# Designing a minibinder for a bacterial prolyl isomerase

The target was bacterial peptidyl-prolyl cis-trans isomerase C.

Target sequence: MRSIRVSHILLTTEELAVTIGDMLKEIDNRELLFRTFAKLAKKYSACGTRSKGGDLGFMEANTSAMELEDAARESPIGEVGGPVKSKFGYHLFIVTEEEQMGDTGIDGIYVGELR

Starting binder sequence: QRRRDDDAIYIIYRLYRRMEKIFFKVKKNGGDFDGDDSSGSGKNEEFFLTFILEDFKFIIMDVIREID

All structures, and all verdicts on whether binding rose, fell or held steady, were computed rather than measured.

## 1. L53Q, D55S and I59Q

The first design combined the binder swaps L53Q, D55S and I59Q, and it ranked lower than the start. Originally, L53 lay against target M23, I59 rested on target K39 and L40, and D55 formed a salt bridge with target K43 and a hydrogen bond with target Y44. The variant could not be placed reliably. Losing a nonpolar contact or the negative charge may have hurt, but no single swap could be blamed. The start remained the running best.

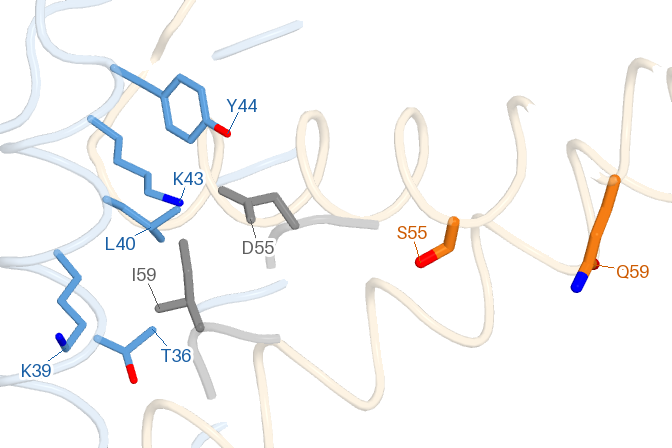
I59Q and D55S laid onto the earlier pose near target K39, L40, K43 and Y44, with old side chains gray, new ones orange and target residues blue. These views use one predicted model apiece and draw its polar contacts as dashes; the text goes by what most predictions agree on, which may be fewer bonds.

## 2. F56S and I59H

With F56S and I59H, predicted binding was reduced. The binder's F56 ring had occupied a largely nonpolar patch formed by target M23, L24, T36 and L40. Small, polar serine would probably leave that patch unfilled, although the new pose was uncertain and histidine at 59 may also have contributed.

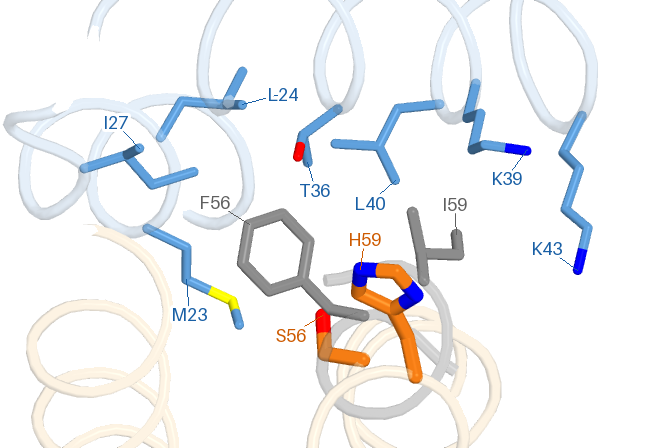
F56S and I59H laid onto the earlier pose near target M23, L24, T36, K39 and L40.

## 3. I12R, R14E and F48R

Swapping in I12R, R14E and F48R left predicted binding essentially unchanged. Binder position 12 had no lasting contact either way. R14E gave up salt bridges to target E26 and D28 and a hydrogen bond to the E26 backbone, while F48R lost contact with target L16 and Y44. Binder R18 picked up the backbone bond and the D28 bridge, which may have compensated. None of the swaps was kept.

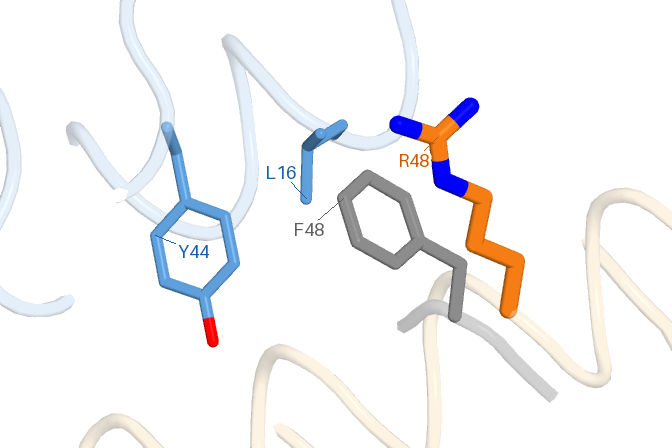
F48R beside target L16 and Y44.

## 4. M19Y, I60V and I67M

Together, M19Y, I60V and I67M were predicted to improve binding, and this design became the running best. Binder M19 had leaned on target M23, whereas Y19 only grazed target T19 and D22. The smaller V60 kept target L32 but lost I27, and M67 met the same target residues as its predecessor: E31, L32 and R35. Elsewhere, binder D62 gained a salt bridge to target K39 while other contacts dropped away. These mixed changes did not clearly explain the gain.

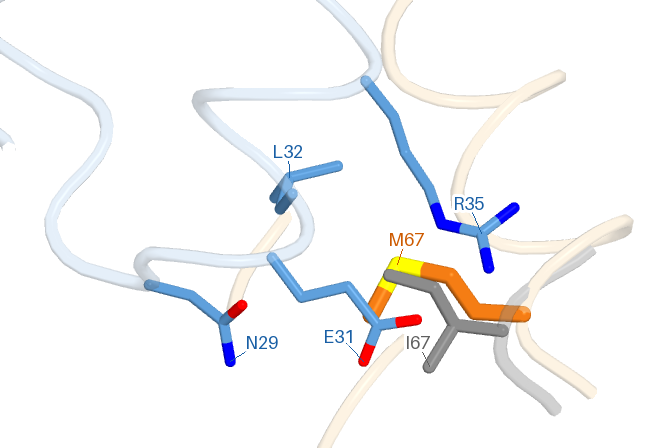
I67M among target N29, E31, L32 and R35.

## 5. L15Q

L15Q alone ranked lower than the running best. The leucine, on the binder's first helix, had sat against target M23 and E26. Glutamine's polar amide is presumably a poorer partner for methionine, though no dependable pose emerged to show this.

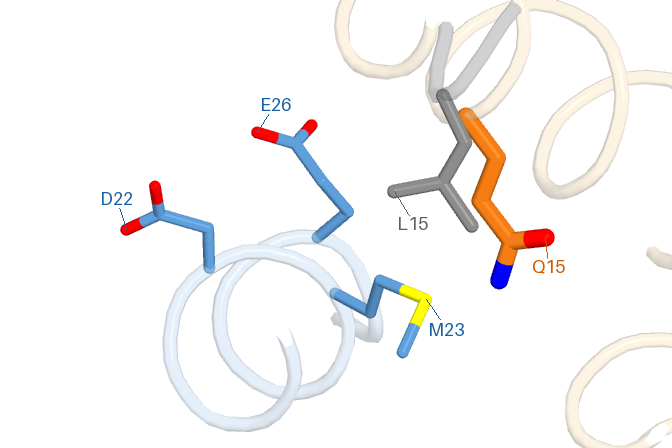
L15Q near target D22, M23 and E26.

## 6. D55W and V63Y

The pair D55W and V63Y was predicted to impair binding severely. Binder D55 had paired with target K43 and hydrogen-bonded to Y44, while binder V63 fitted among target L32, R35 and K39. The swaps removed a charge and introduced bulky rings, so lost attraction and crowding were both plausible causes. The modelled complex was too uncertain to distinguish them.

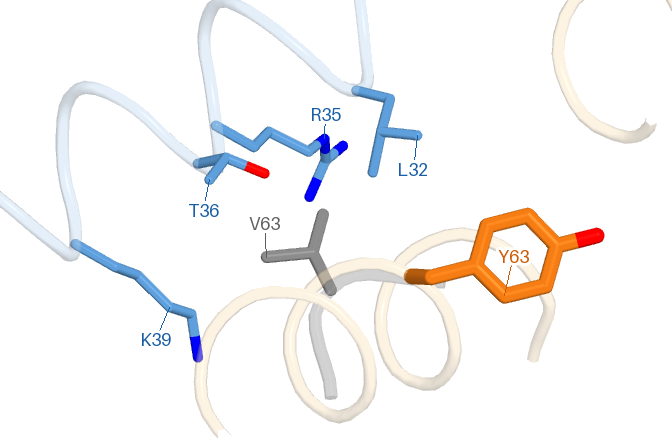
V63Y laid onto the earlier pose beside target L32, R35, T36 and K39.

## 7. F33S and I59D

With F33S and I59D, predicted binding was improved, and both were carried forward. Binder position 33, in a loop, made no persistent contact before or after. D59 preserved isoleucine's contacts with target K39 and L40 and added a salt bridge to target K43, although binder D55 lost its hydrogen bond to target Y44.

An acid suits this lysine-rich stretch, where it can pair with a charged tip while still lying against neighboring side chains. That was the likelier source of the gain, but I59D was not tested alone.

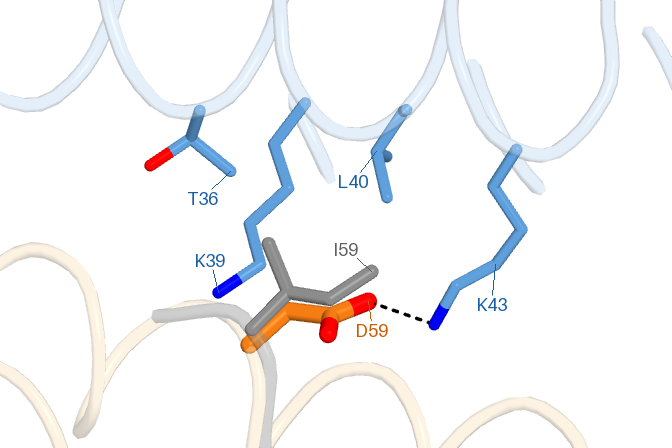
I59D beside target T36, K39, L40 and K43.

## 8. L53F

The single swap L53F ranked far lower. Leucine and phenylalanine both touched target M23, and only modest shifts appeared elsewhere, so the contacts did not account for so large a drop. Perhaps the rigid ring fitted less well there: two hydrophobic side chains need not be interchangeable.

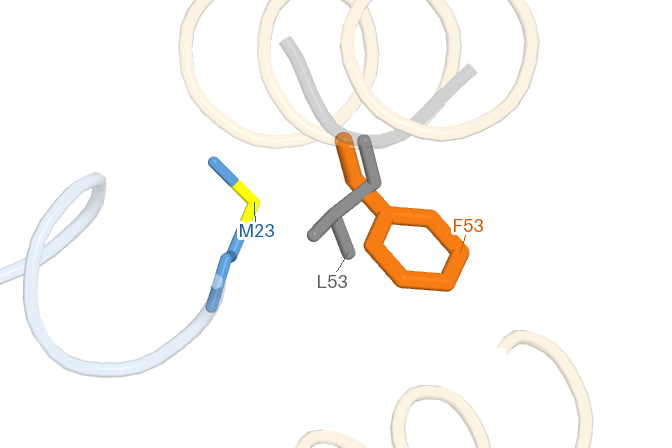
L53F next to target M23.

## 9. I52M

I52M was predicted to improve binding and joined the running best. By this point, binder I52 touched only target M23. Methionine kept that contact and also reached target L16, T19, I20 and Y44, while binder F56 regained target L24.

Isoleucine branches close to the backbone, whereas methionine is longer and more flexible. That reach probably let it fill a mostly nonpolar surface between the target's helices. As the only swap, it could take the credit.

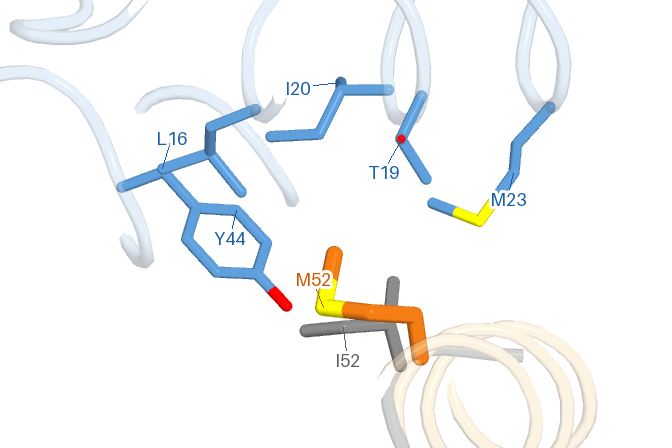
I52M among target L16, T19, I20, M23 and Y44.

## 10. F56L and K57M

Under F56L and K57M, predicted binding was sharply reduced. Binder F56 had spanned target M23, L24, I27, T36 and L40. Leucine held on to M23 and L40 and found target I20, but no longer reached the rest. Since binder position 57 had no regular partner in either form, the missing ring was the more likely cause.

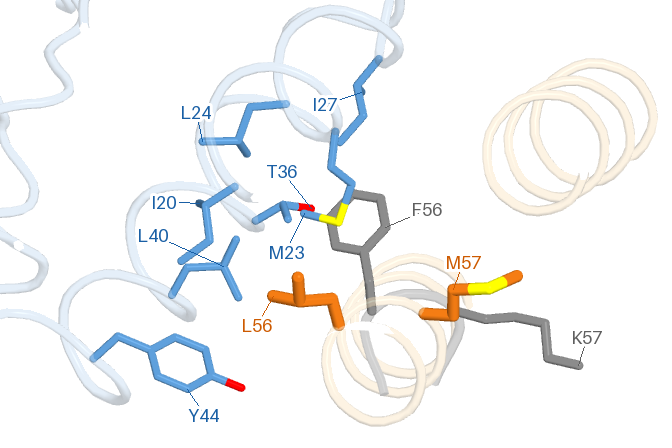
F56L and K57M with target I20, M23, L24, I27, T36 and L40.

## 11. I11L and L53F

A design carrying I11L and L53F ranked far lower than the running best. Binder I11 had rested on target E26 and I27, but leucine merely brushed target E26 and L32. F53 lost steady contact with target M23, and binder Y19 lost its hydrogen bond to target D22. L53F had already been costly alone, so the share due to I11L was unclear.

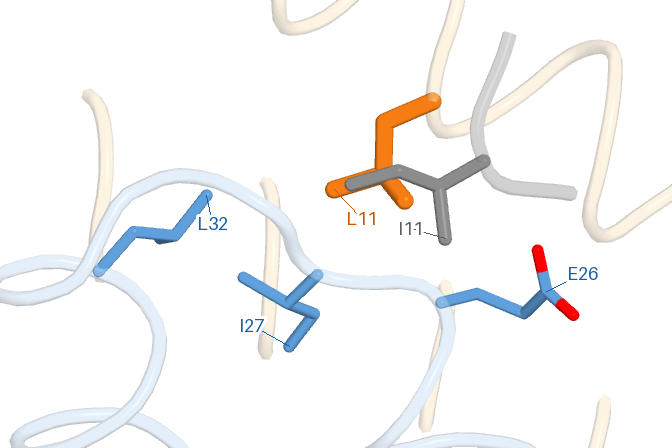
I11L near target E26, I27 and L32.

## 12. L15Q, K25R and L53F

Combining L15Q, K25R and L53F was predicted to impair binding greatly. Both binder leucines had touched target M23, whereas the loop residue K25 had no stable contact. The variant's placement was unreliable, but each leucine swap had ranked lower alone, so the conservative loop swap was not needed to explain the result.

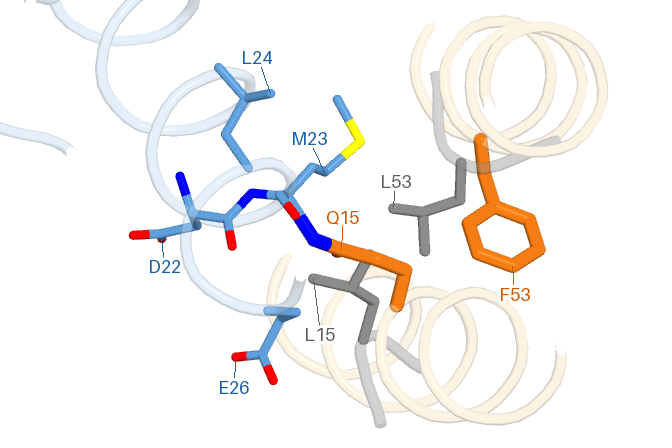
L15Q and L53F around target D22, M23, L24 and E26.

## 13. I11L

When I11L was made by itself, predicted binding was reduced. Leucine still met target E26 and I27. Elsewhere, binder D55 regained its hydrogen bond to target Y44, and binder Y19 lost its packing against target D22. These contacts offered no clear cause, although isoleucine's branching may simply have fitted better.

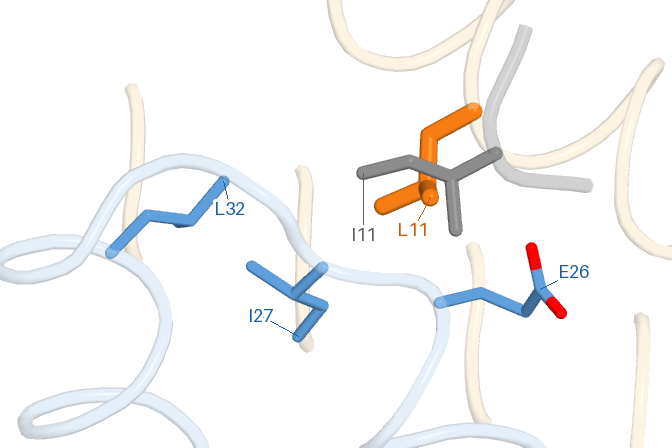
I11L beside target E26, I27 and L32.

## 14. L15I and D55G

The swaps L15I and D55G produced a design that ranked far lower. Isoleucine at binder position 15 kept target E26 but lost M23, and G55 left only a glancing contact in place of the salt bridge to target K43. Binder R18 also lost its bridge to target D22. Any of these could have mattered, as could glycine's tendency to destabilize helices.

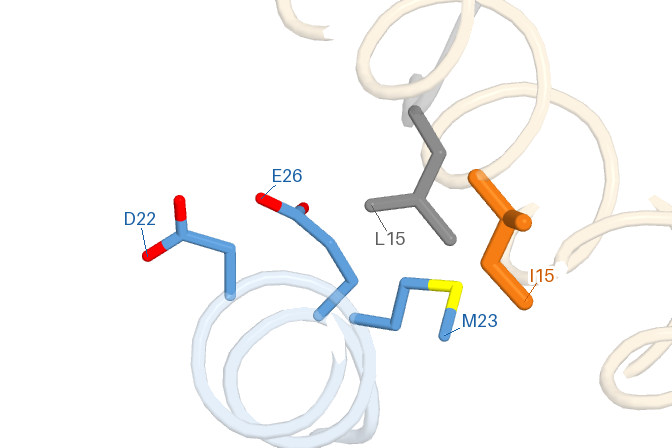
L15I near target D22, M23 and E26.

## 15. I22L and F56L

With I22L and F56L, predicted binding was greatly reduced. Binder position 22 had no consistent contact with either side chain. L56 again reached target I20, M23 and L40 while losing L24, I27 and T36, and binder M52 lost target I20. A similar loss with a different companion swap strengthened the inference that the ring mattered.

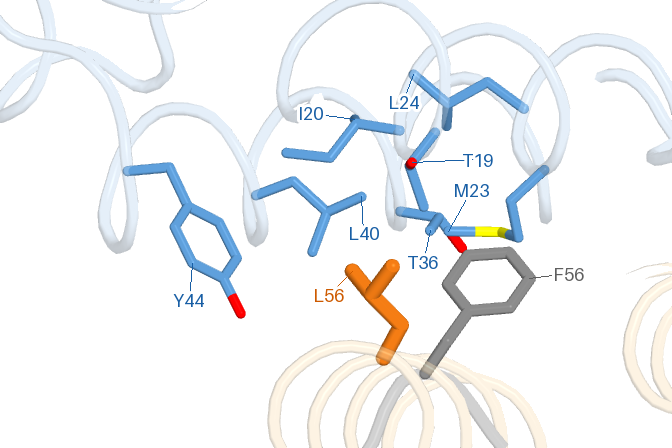
F56L among target I20, M23, L24, T36 and L40.

## 16. K28Q and F56L

K28Q paired with F56L also ranked far lower. Binder K28 lay in a loop without a steady target partner, so suspicion again fell on shrinking F56 within its nonpolar patch. This time the pose was too uncertain for new contacts to be read.

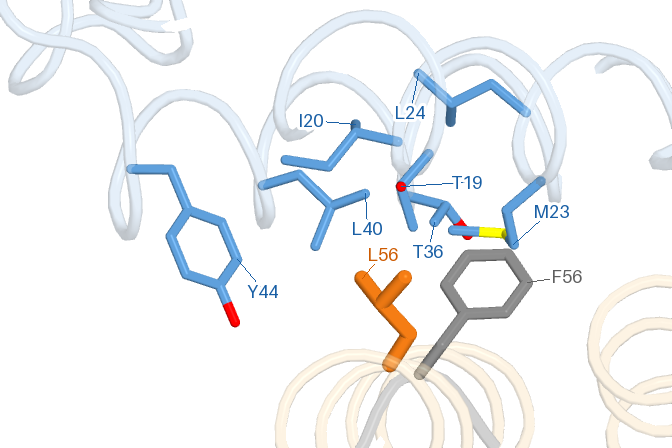
F56L near target M23, L24, T36, L40 and Y44.

## 17. V26K

After V26K, predicted binding was about the same, and the swap was not adopted. Neither valine nor lysine at this binder loop position engaged the target steadily, which probably explains why even a new charge was tolerated.

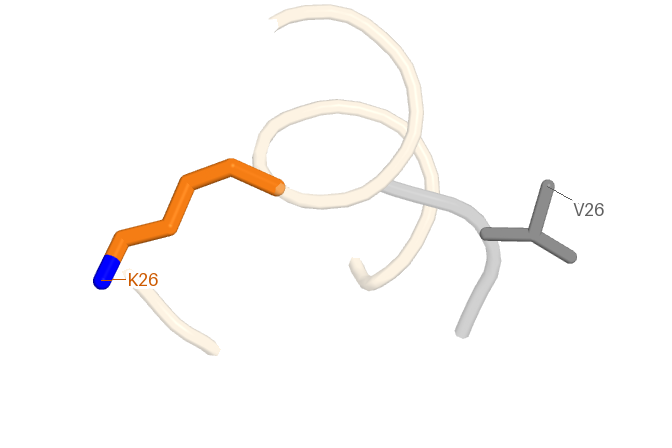
V26K, with the old binder laid onto the new pose and no target residue close enough to draw.

## 18. I11L, L53F and F56L

I11L, L53F and F56L together were predicted to impair binding heavily. In the running best, binder I11 and F56 both touched target I27, while binder L53 and F56 shared target M23. No trustworthy pose was found. Each swap had already appeared in lower-ranked designs, and enlarging position 53 evidently did not offset shrinking position 56.

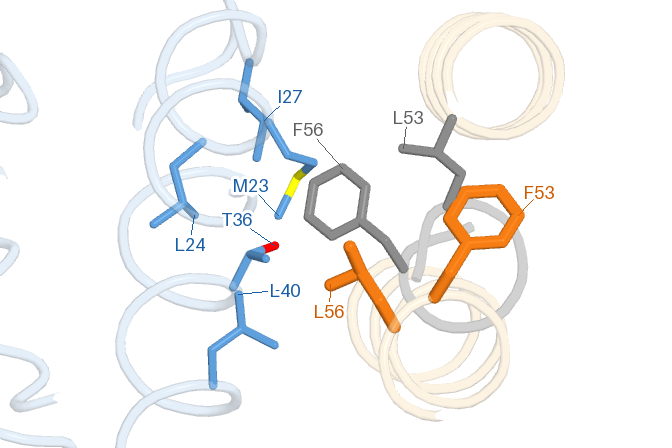
F56L and L53F beside target M23, L24, I27, T36 and L40.

## 19. L15Q and F56L

The design with L15Q and F56L ranked far lower than the running best. Binder L15 and F56 had met target M23 from separate helices. Making one polar and the other smaller probably weakened that shared packing, though the variant could not be positioned with confidence.

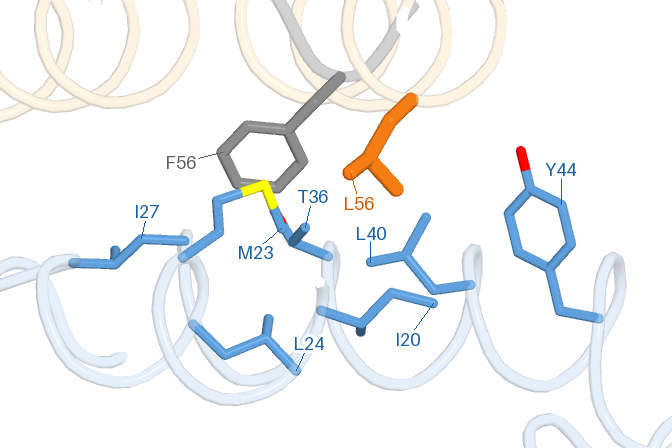
F56L surrounded by target I20, M23, L24, I27, T36 and L40.

## The best design and what the target favors

Design 9 was the best overall, carrying M19Y, F33S, I52M, I59D, I60V and I67M. It ranked far higher than the start, and its interface was predicted with moderate confidence.

Final binder sequence: QRRRDDDAIYIIYRLYRRYEKIFFKVKKNGGDSDGDDSSGSGKNEEFFLTFMLEDFKFDVMDVIREMD

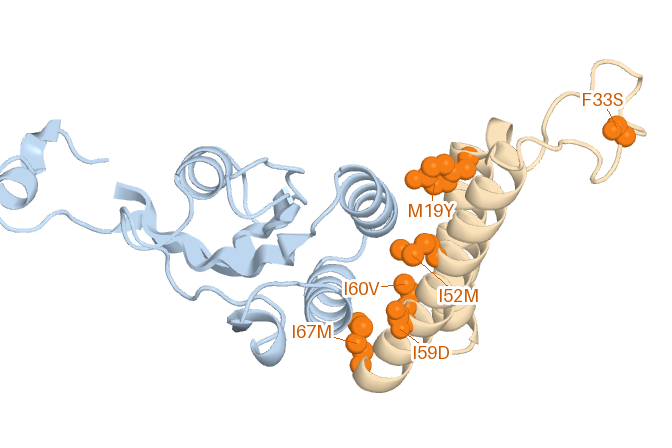
The final complex, with the target pale blue, the binder pale orange and side chains that differ from the start as orange spheres.

The predictions favored a closely fitted nonpolar core around target M23. On the binder, this meant phenylalanine at 56 reaching target L24, I27, T36 and L40, flexible methionine at 52 extending toward target L16 and Y44, leucines at 15 and 53, and isoleucine at 11. Binder V60, V63, I64 and M67 continued the nonpolar surface over target L32, though their separate contributions were not isolated.

Around the core, the favored designs matched charges. Binder D55 and D59 paired with target K43, and binder D62 with target K39. Binder R14 and R18 faced the acidic patch at target D22 and E26, although one design lost both R14 and F48 at no evident cost. Loop positions offered no steady contacts to build on.

The predictions argued against a ring at binder position 53, glutamine at 15, leucine at 11 and a smaller side chain at 56. From combined swaps only, they also cautioned against removing the acid at 55, adding bulk at 63 or using isoleucine at 15. In the core, side chains needed a matching shape as well as a nonpolar character.